The target is the Asn/Gln amidotransferase domain-containing protein from Candidatus Gottesmanbacteria.

Target sequence: MLLNKLREDMTAALKKGDKTTLSVLRYVLSELNYSAIDKRGELTDEEIIKLLYKEIKKRQEAILLYRQGKREELAEKESKEIDIIKQYLPAQIPDREIIIVIDEVLESLNQAGSGQAGENHPGKIIGAVLAKLKGNADGSRVAVLVKERIK

Starting minibinder sequence: NDAMDEIYEEKLEKLEKLEIQMLKKAKELTPDDAKLFRKIIHKLFDKLLDEDITPESRKGDAEKFSKRVEKAIEKLDKKLEKALKKMLEQ

Every structure and every statement about binding here came from prediction, not from measurement.

## Variant 1: D50G

The computed result for D50G was essentially unaltered binding. The binder's D50, on helix 2, had packed against the target's K19 and formed a salt bridge with it. Glycine only grazed that lysine, so the charge pair appeared dispensable. The starting design remained the running best.

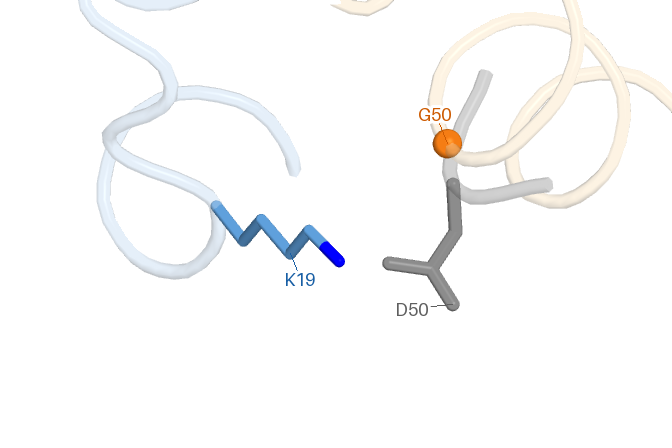
D50G beside the target's K19, with the old side chain gray, the new one orange and target residues blue. These views use one predicted model apiece and draw its polar contacts as dashes; the discussion ignores those that don't recur across predictions.

## Variant 2: L23I

With L23I, the binder was predicted to grip the target about as well as before. On helix 1, leucine had rested against the target's N33 and Y34, whereas isoleucine met Y34 and I37. The binder's I20 also reached I37, while its K27 left Y34. The packing seemed rearranged rather than improved, and leucine stayed.

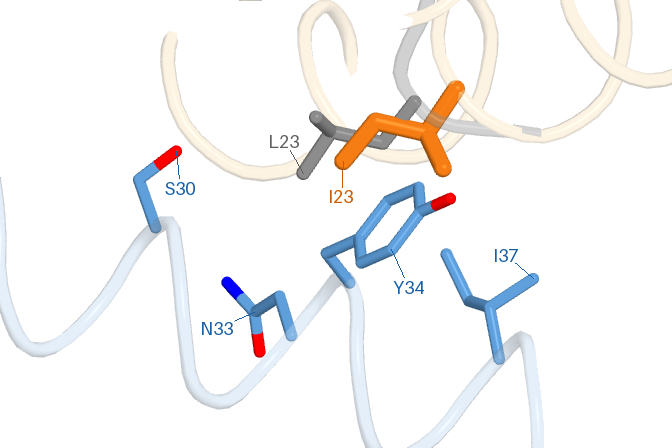
L23I with the target's S30, N33, Y34 and I37.

## Variant 3: D5G, K27Y, L49A, R58Y

Were D5G, K27Y, L49A and R58Y adopted, the target would be held far more weakly, by prediction. Y27 added a hydrogen bond to the target's D38, but G5 and Y58 largely abandoned the target's K15, and A49 no longer reached its R26. The binder's D50 and I53 also lost contacts. These losses probably outweighed the new bond, though no single mutation could be blamed.

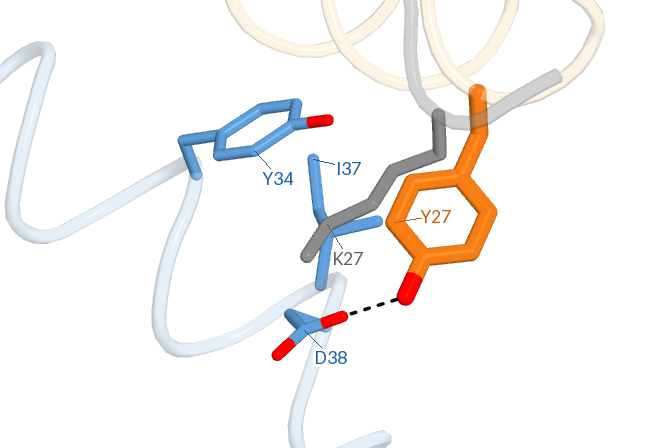
K27Y with the target's Y34, I37 and D38.

## Variant 4: L88K

L88K registered no predicted change from the running best. Neither side chain made steady contact with the target from this position on helix 3, which likely explained why trading a hydrophobic residue for a charge mattered so little. It was not kept.

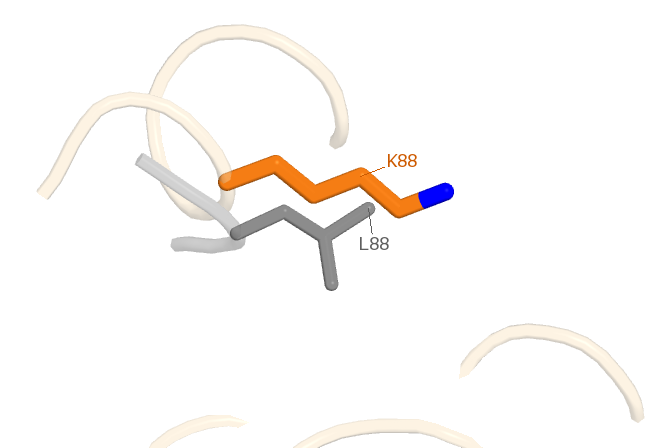
L88K, with no target residue close enough to draw.

## Variant 5: H42N

H42N, placed in the running best, shifted predicted binding favorably. On helix 2, histidine had hydrogen-bonded to the target's R26, S30 and E31 and packed against its Y27. Asparagine kept all of these except the bond to E31. The contacts alone did not explain the gain, though a compact amide may have fitted this polar site more comfortably than a ring. This variant became the running best.

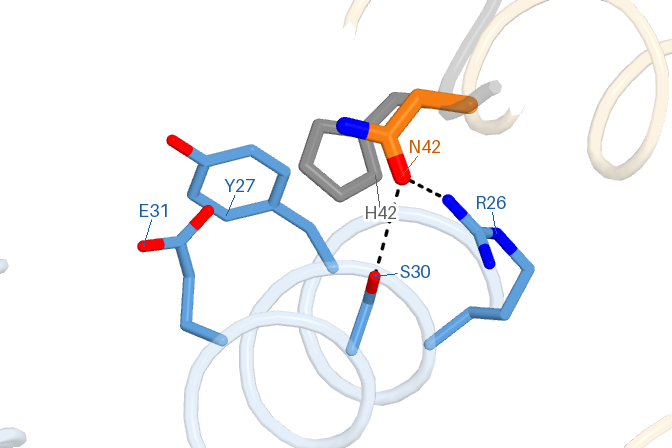
H42N among the target's R26, Y27, S30 and E31.

## Variant 6: L23E, N42K, D50T, P55R

Much weaker binding was computed for L23E, N42K, D50T and P55R together. K42 formed a salt bridge with the target's E31 but gave up the hydrogen bonds to R26 and S30. E23 brought a charge against the target's Y34, and R55 made no steady contact. The binder's T50 and D46 lacked the former salt bridges to the target's K19 and R26. Disrupted bonding around R26 was one plausible cause among several.

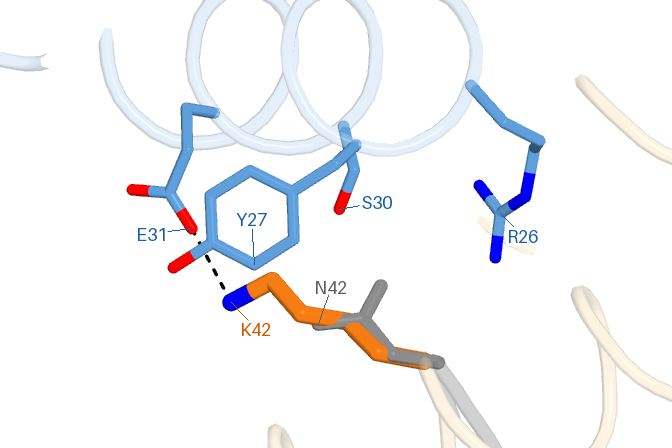
N42K among the target's R26, Y27, S30 and E31.

## Variant 7: L49F

With L49F, the modelled grip on the target was about the same. On helix 2, leucine had packed against the target's L22 and R26, and phenylalanine extended this to L14. Meanwhile the binder's N42 lost its hydrogen bond to R26, perhaps offsetting the extra packing. The running best was unchanged.

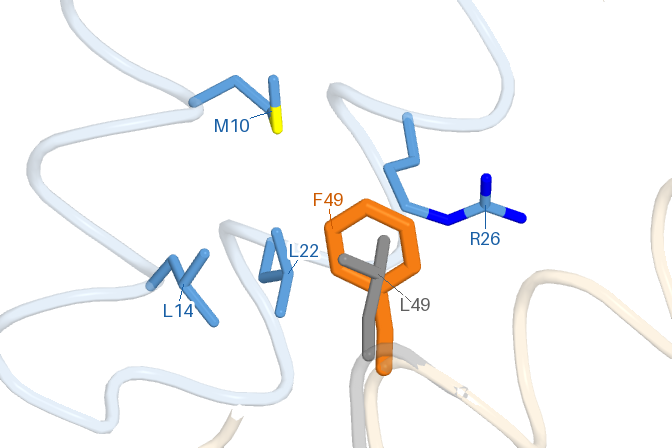
L49F with the target's M10, L14, L22 and R26.

## Variant 8: F45M

Adopting F45M would leave the target held about equally tightly, according to the prediction. Both side chains lay against the target's R26 from helix 2. Arginine offers a hydrocarbon stem as well as a charge, and a flexible methionine apparently covered this residue as well as a ring did. Phenylalanine was retained.

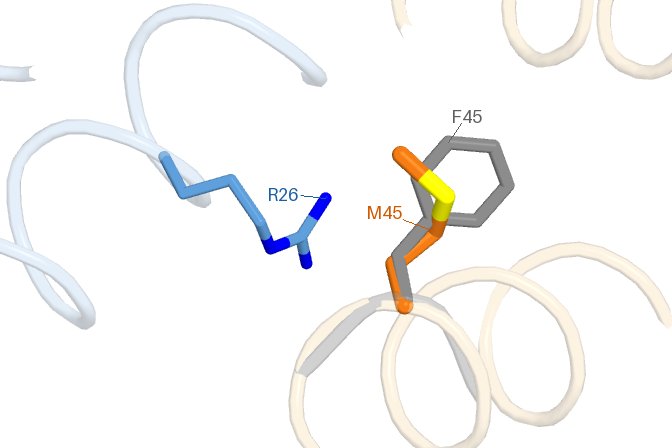
F45M against the target's R26.

## Variant 9: L49E

L49E was a predicted regression from the running best. Glutamate still touched the target's L22 and replaced packing on R26 with a salt bridge, while the binder's N42 slipped off the target's Y27. Since leucine and phenylalanine had both suited position 49, the likely cost was placing a carboxylate against a nonpolar patch, which the salt bridge did not repay.

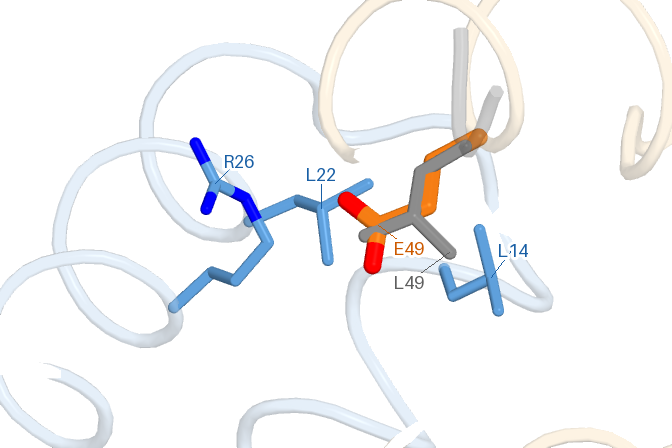
L49E with the target's L14, L22 and R26.

## Variant 10: E10K, E19L, P55Q, K59A

E10K, E19L, P55Q and K59A, introduced together, shifted predicted binding sharply for the worse. The variant could not be placed reliably on the target, so its contacts were unknown. The binder's E10 and K59 had made no steady contact, and P55 had rested on the target's K15 and G17. E19, on helix 1, had formed a salt bridge with the target's R26 and a hydrogen bond with S30. Leucine can make neither, making E19L a suspect, though an unproven one.

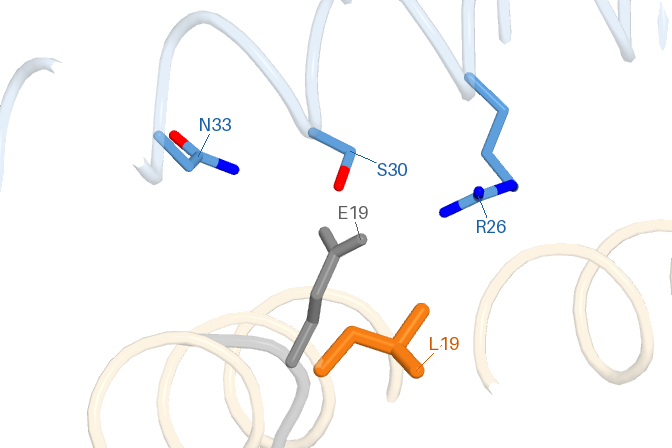
E19L laid onto the earlier design's pose, with the target's R26, S30 and N33.

## Variant 11: D50I

Binding computed for D50I was effectively unchanged. Isoleucine packed against the target's K19 without the salt bridge, and the binder's D46 gained a hydrogen bond to the target's S23. As with glycine, removing the charge at position 50 seemed to cost little. Aspartate stayed.

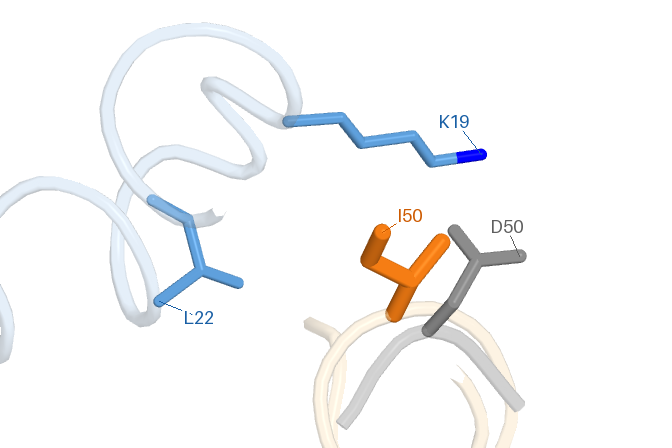
D50I beside the target's K19 and L22.

## Variant 12: E16R, E19L, I53L, P55Q

With E16R, E19L, I53L and P55Q, the binder was expected to grip far worse, and no trustworthy pose emerged. The binder's E16 had paired with the target's R7 and hydrogen-bonded to N33, so arginine there risked repulsion from R7. I53L altered a residue that had packed on the target's L14. E19L and P55Q recurred from variant 10, but neither was tested alone.

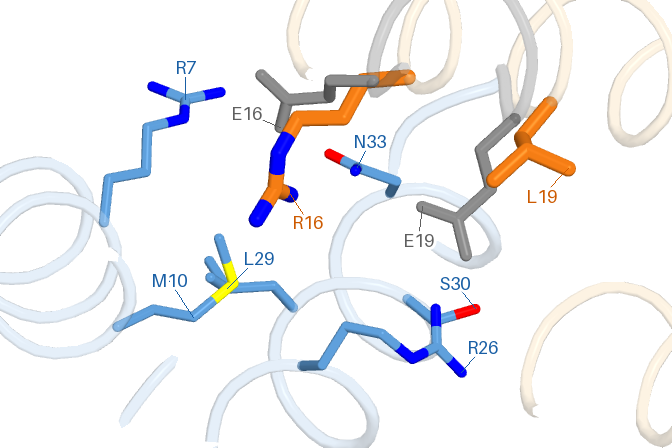
E16R and E19L laid onto the earlier design's pose, with the target's R7, M10, R26, L29, S30 and N33.

## Variant 13: E19D, L49F, E51R, P55K

If E19D, L49F, E51R and P55K were adopted, the target was predicted to be held more tightly. The shorter D19 kept the hydrogen bond to the target's S30 but lost the salt bridge to R26. F49 packed on the target's L22 and R26, while R51 and K55 made no steady contact. Elsewhere, the binder's E9, E16 and T54 gained packing on the target's T11, L29 and K19, respectively, and N42 lost its bond to S30.

L49F alone had been neutral, and no mutation could be singled out for credit. Still, neither the salt bridge from position 19 nor the proline at 55 appeared essential. All four mutations entered the new running best.

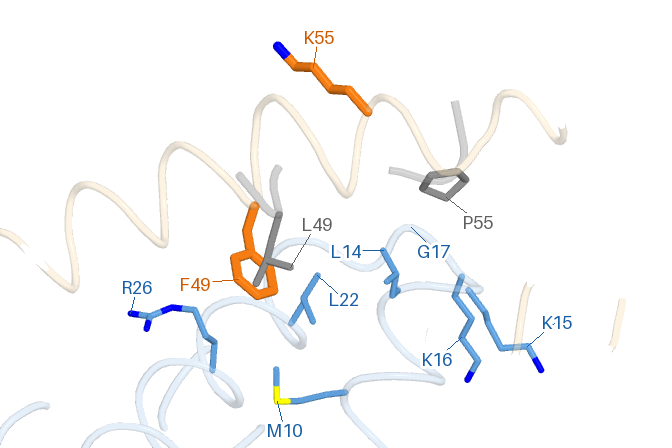
L49F and P55K with the target's M10, L14, K15, K16, G17, L22 and R26.

## Variant 14: N42Y

N42Y fell behind the running best in predicted binding. Tyrosine still packed against the target's Y27, but hydrogen-bonded to S23 instead of R26. The binder's D46 likewise exchanged its salt bridge with R26 for a bond to S23. The bulky ring may have disturbed the polar contacts around R26, consistent with asparagine having outperformed histidine.

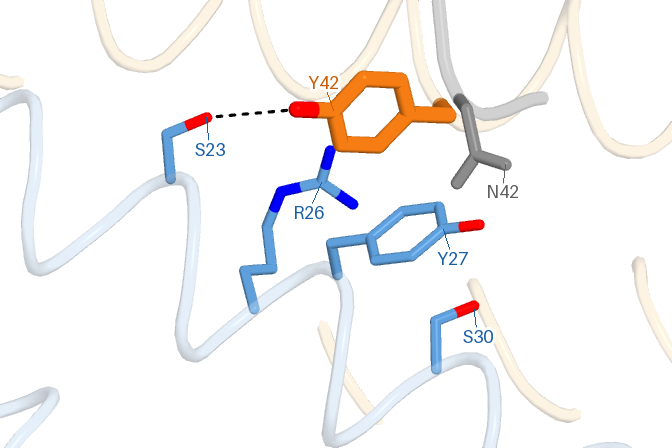
N42Y among the target's S23, R26, Y27 and S30.

## Variant 15: L23V

In the running best, L23V moved predicted binding unfavorably. Valine met the target's Y34 and I37 instead of N33 and Y34, and the binder's K27 left Y34. Isoleucine had made the same exchanges without penalty in the starting design, so they did not explain the decline. Valine may simply have been too small to fill the space.

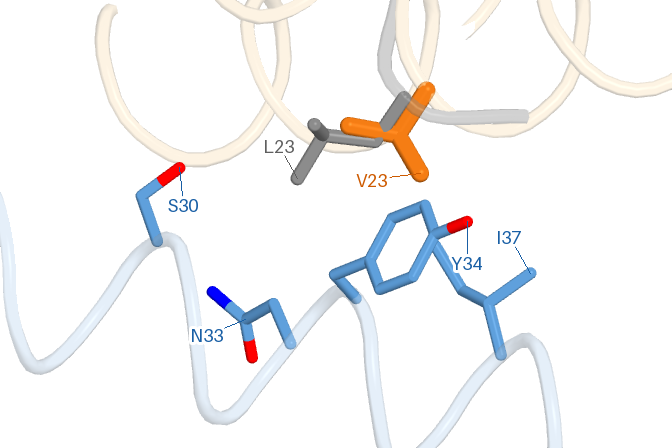
L23V with the target's S30, N33, Y34 and I37.

## Variant 16: L12V, L23F, A26G, R38Q

The calculation for L12V, L23F, A26G and R38Q gave far weaker binding and no dependable placement on the target. L12V shortened a side chain that had packed on the target's M10, T11 and L14, and R38Q removed the charge paired with its E31. L23F added bulk beside the target's Y34, while A26G could have destabilized helix 1. Any of these might have contributed.

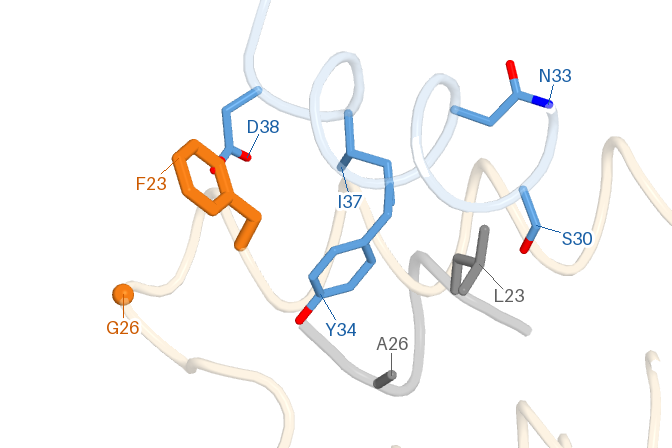
L23F and A26G laid onto the earlier design's pose, with the target's S30, N33, Y34, I37 and D38.

## Variant 17: Y8F

With Y8F, the predicted grip stayed about the same. Both rings packed against the target's L14 and K15 from helix 1, suggesting that the hydroxyl contributed little. New contacts elsewhere, including a hydrogen bond from the binder's S57 to the backbone of the target's L14, brought no clear gain. Tyrosine stayed.

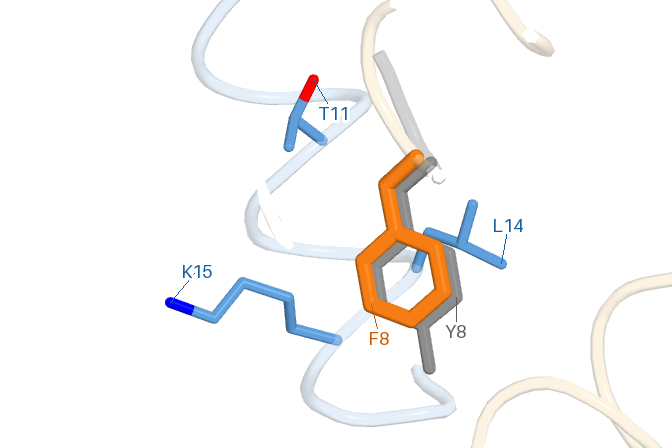
Y8F with the target's T11, L14 and K15.

## Variant 18: K24Y

Should K24Y be adopted, the target would be expected to be held about as tightly. Lysine and tyrosine both packed against the target's I37 from helix 1, so the lysine's hydrocarbon stem apparently sufficed. The mutation was not kept.

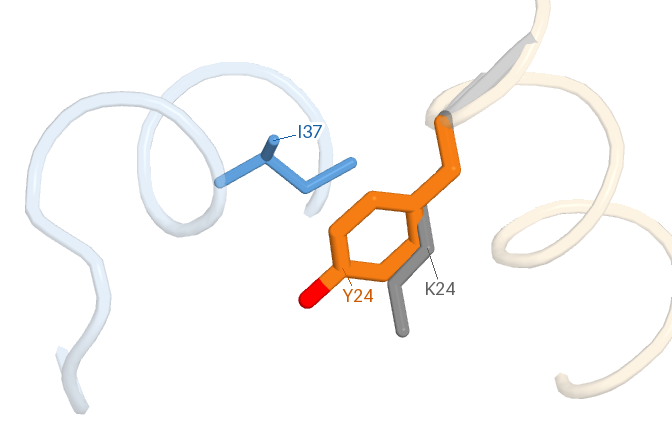
K24Y against the target's I37.

## The design and its interface

The best design overall was variant 13, which carried E19D, H42N, L49F, E51R and P55K. It was predicted to bind better than the starting design, with a confidently modelled interface.

Final sequence: NDAMDEIYEEKLEKLEKLDIQMLKKAKELTPDDAKLFRKIINKLFDKLFDRDITKESRKGDAEKFSKRVEKAIEKLDKKLEKALKKMLEQ

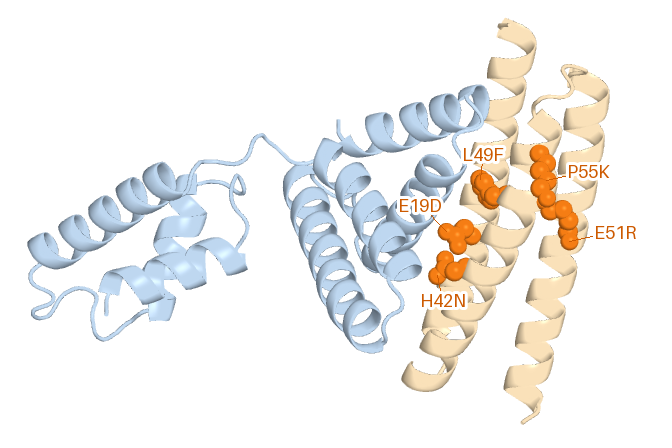
The final complex, with the target pale blue, the binder pale orange and side chains that differ from the start as orange spheres.

The predictions favored a binder whose first two helices combined nonpolar packing with compact polar contacts. The binder's Y8, L12, F45, F49 and I53 covered the target's M10, L14, L22 and R26. Position 49 suited leucine or phenylalanine but not glutamate, and position 23, against the target's Y34, suited leucine or isoleucine but not valine.

At the polar center, the predictions preferred asparagine at binder position 42 to histidine or tyrosine. The binder's N42 and D46 engaged the target's R26, while D19 bonded to S30. The binder's E16 and R38 paired with the target's R7 and E31, though neither was tested alone. Positions 8, 24, 45, 50 and 88 tolerated the single mutations tried.

What the predictions argued against was a negative charge at 49, a bulky ring at 42, a smaller side chain at 23 and, less certainly, stripping the polar groups from 19 and 38 or reversing the charge at 16.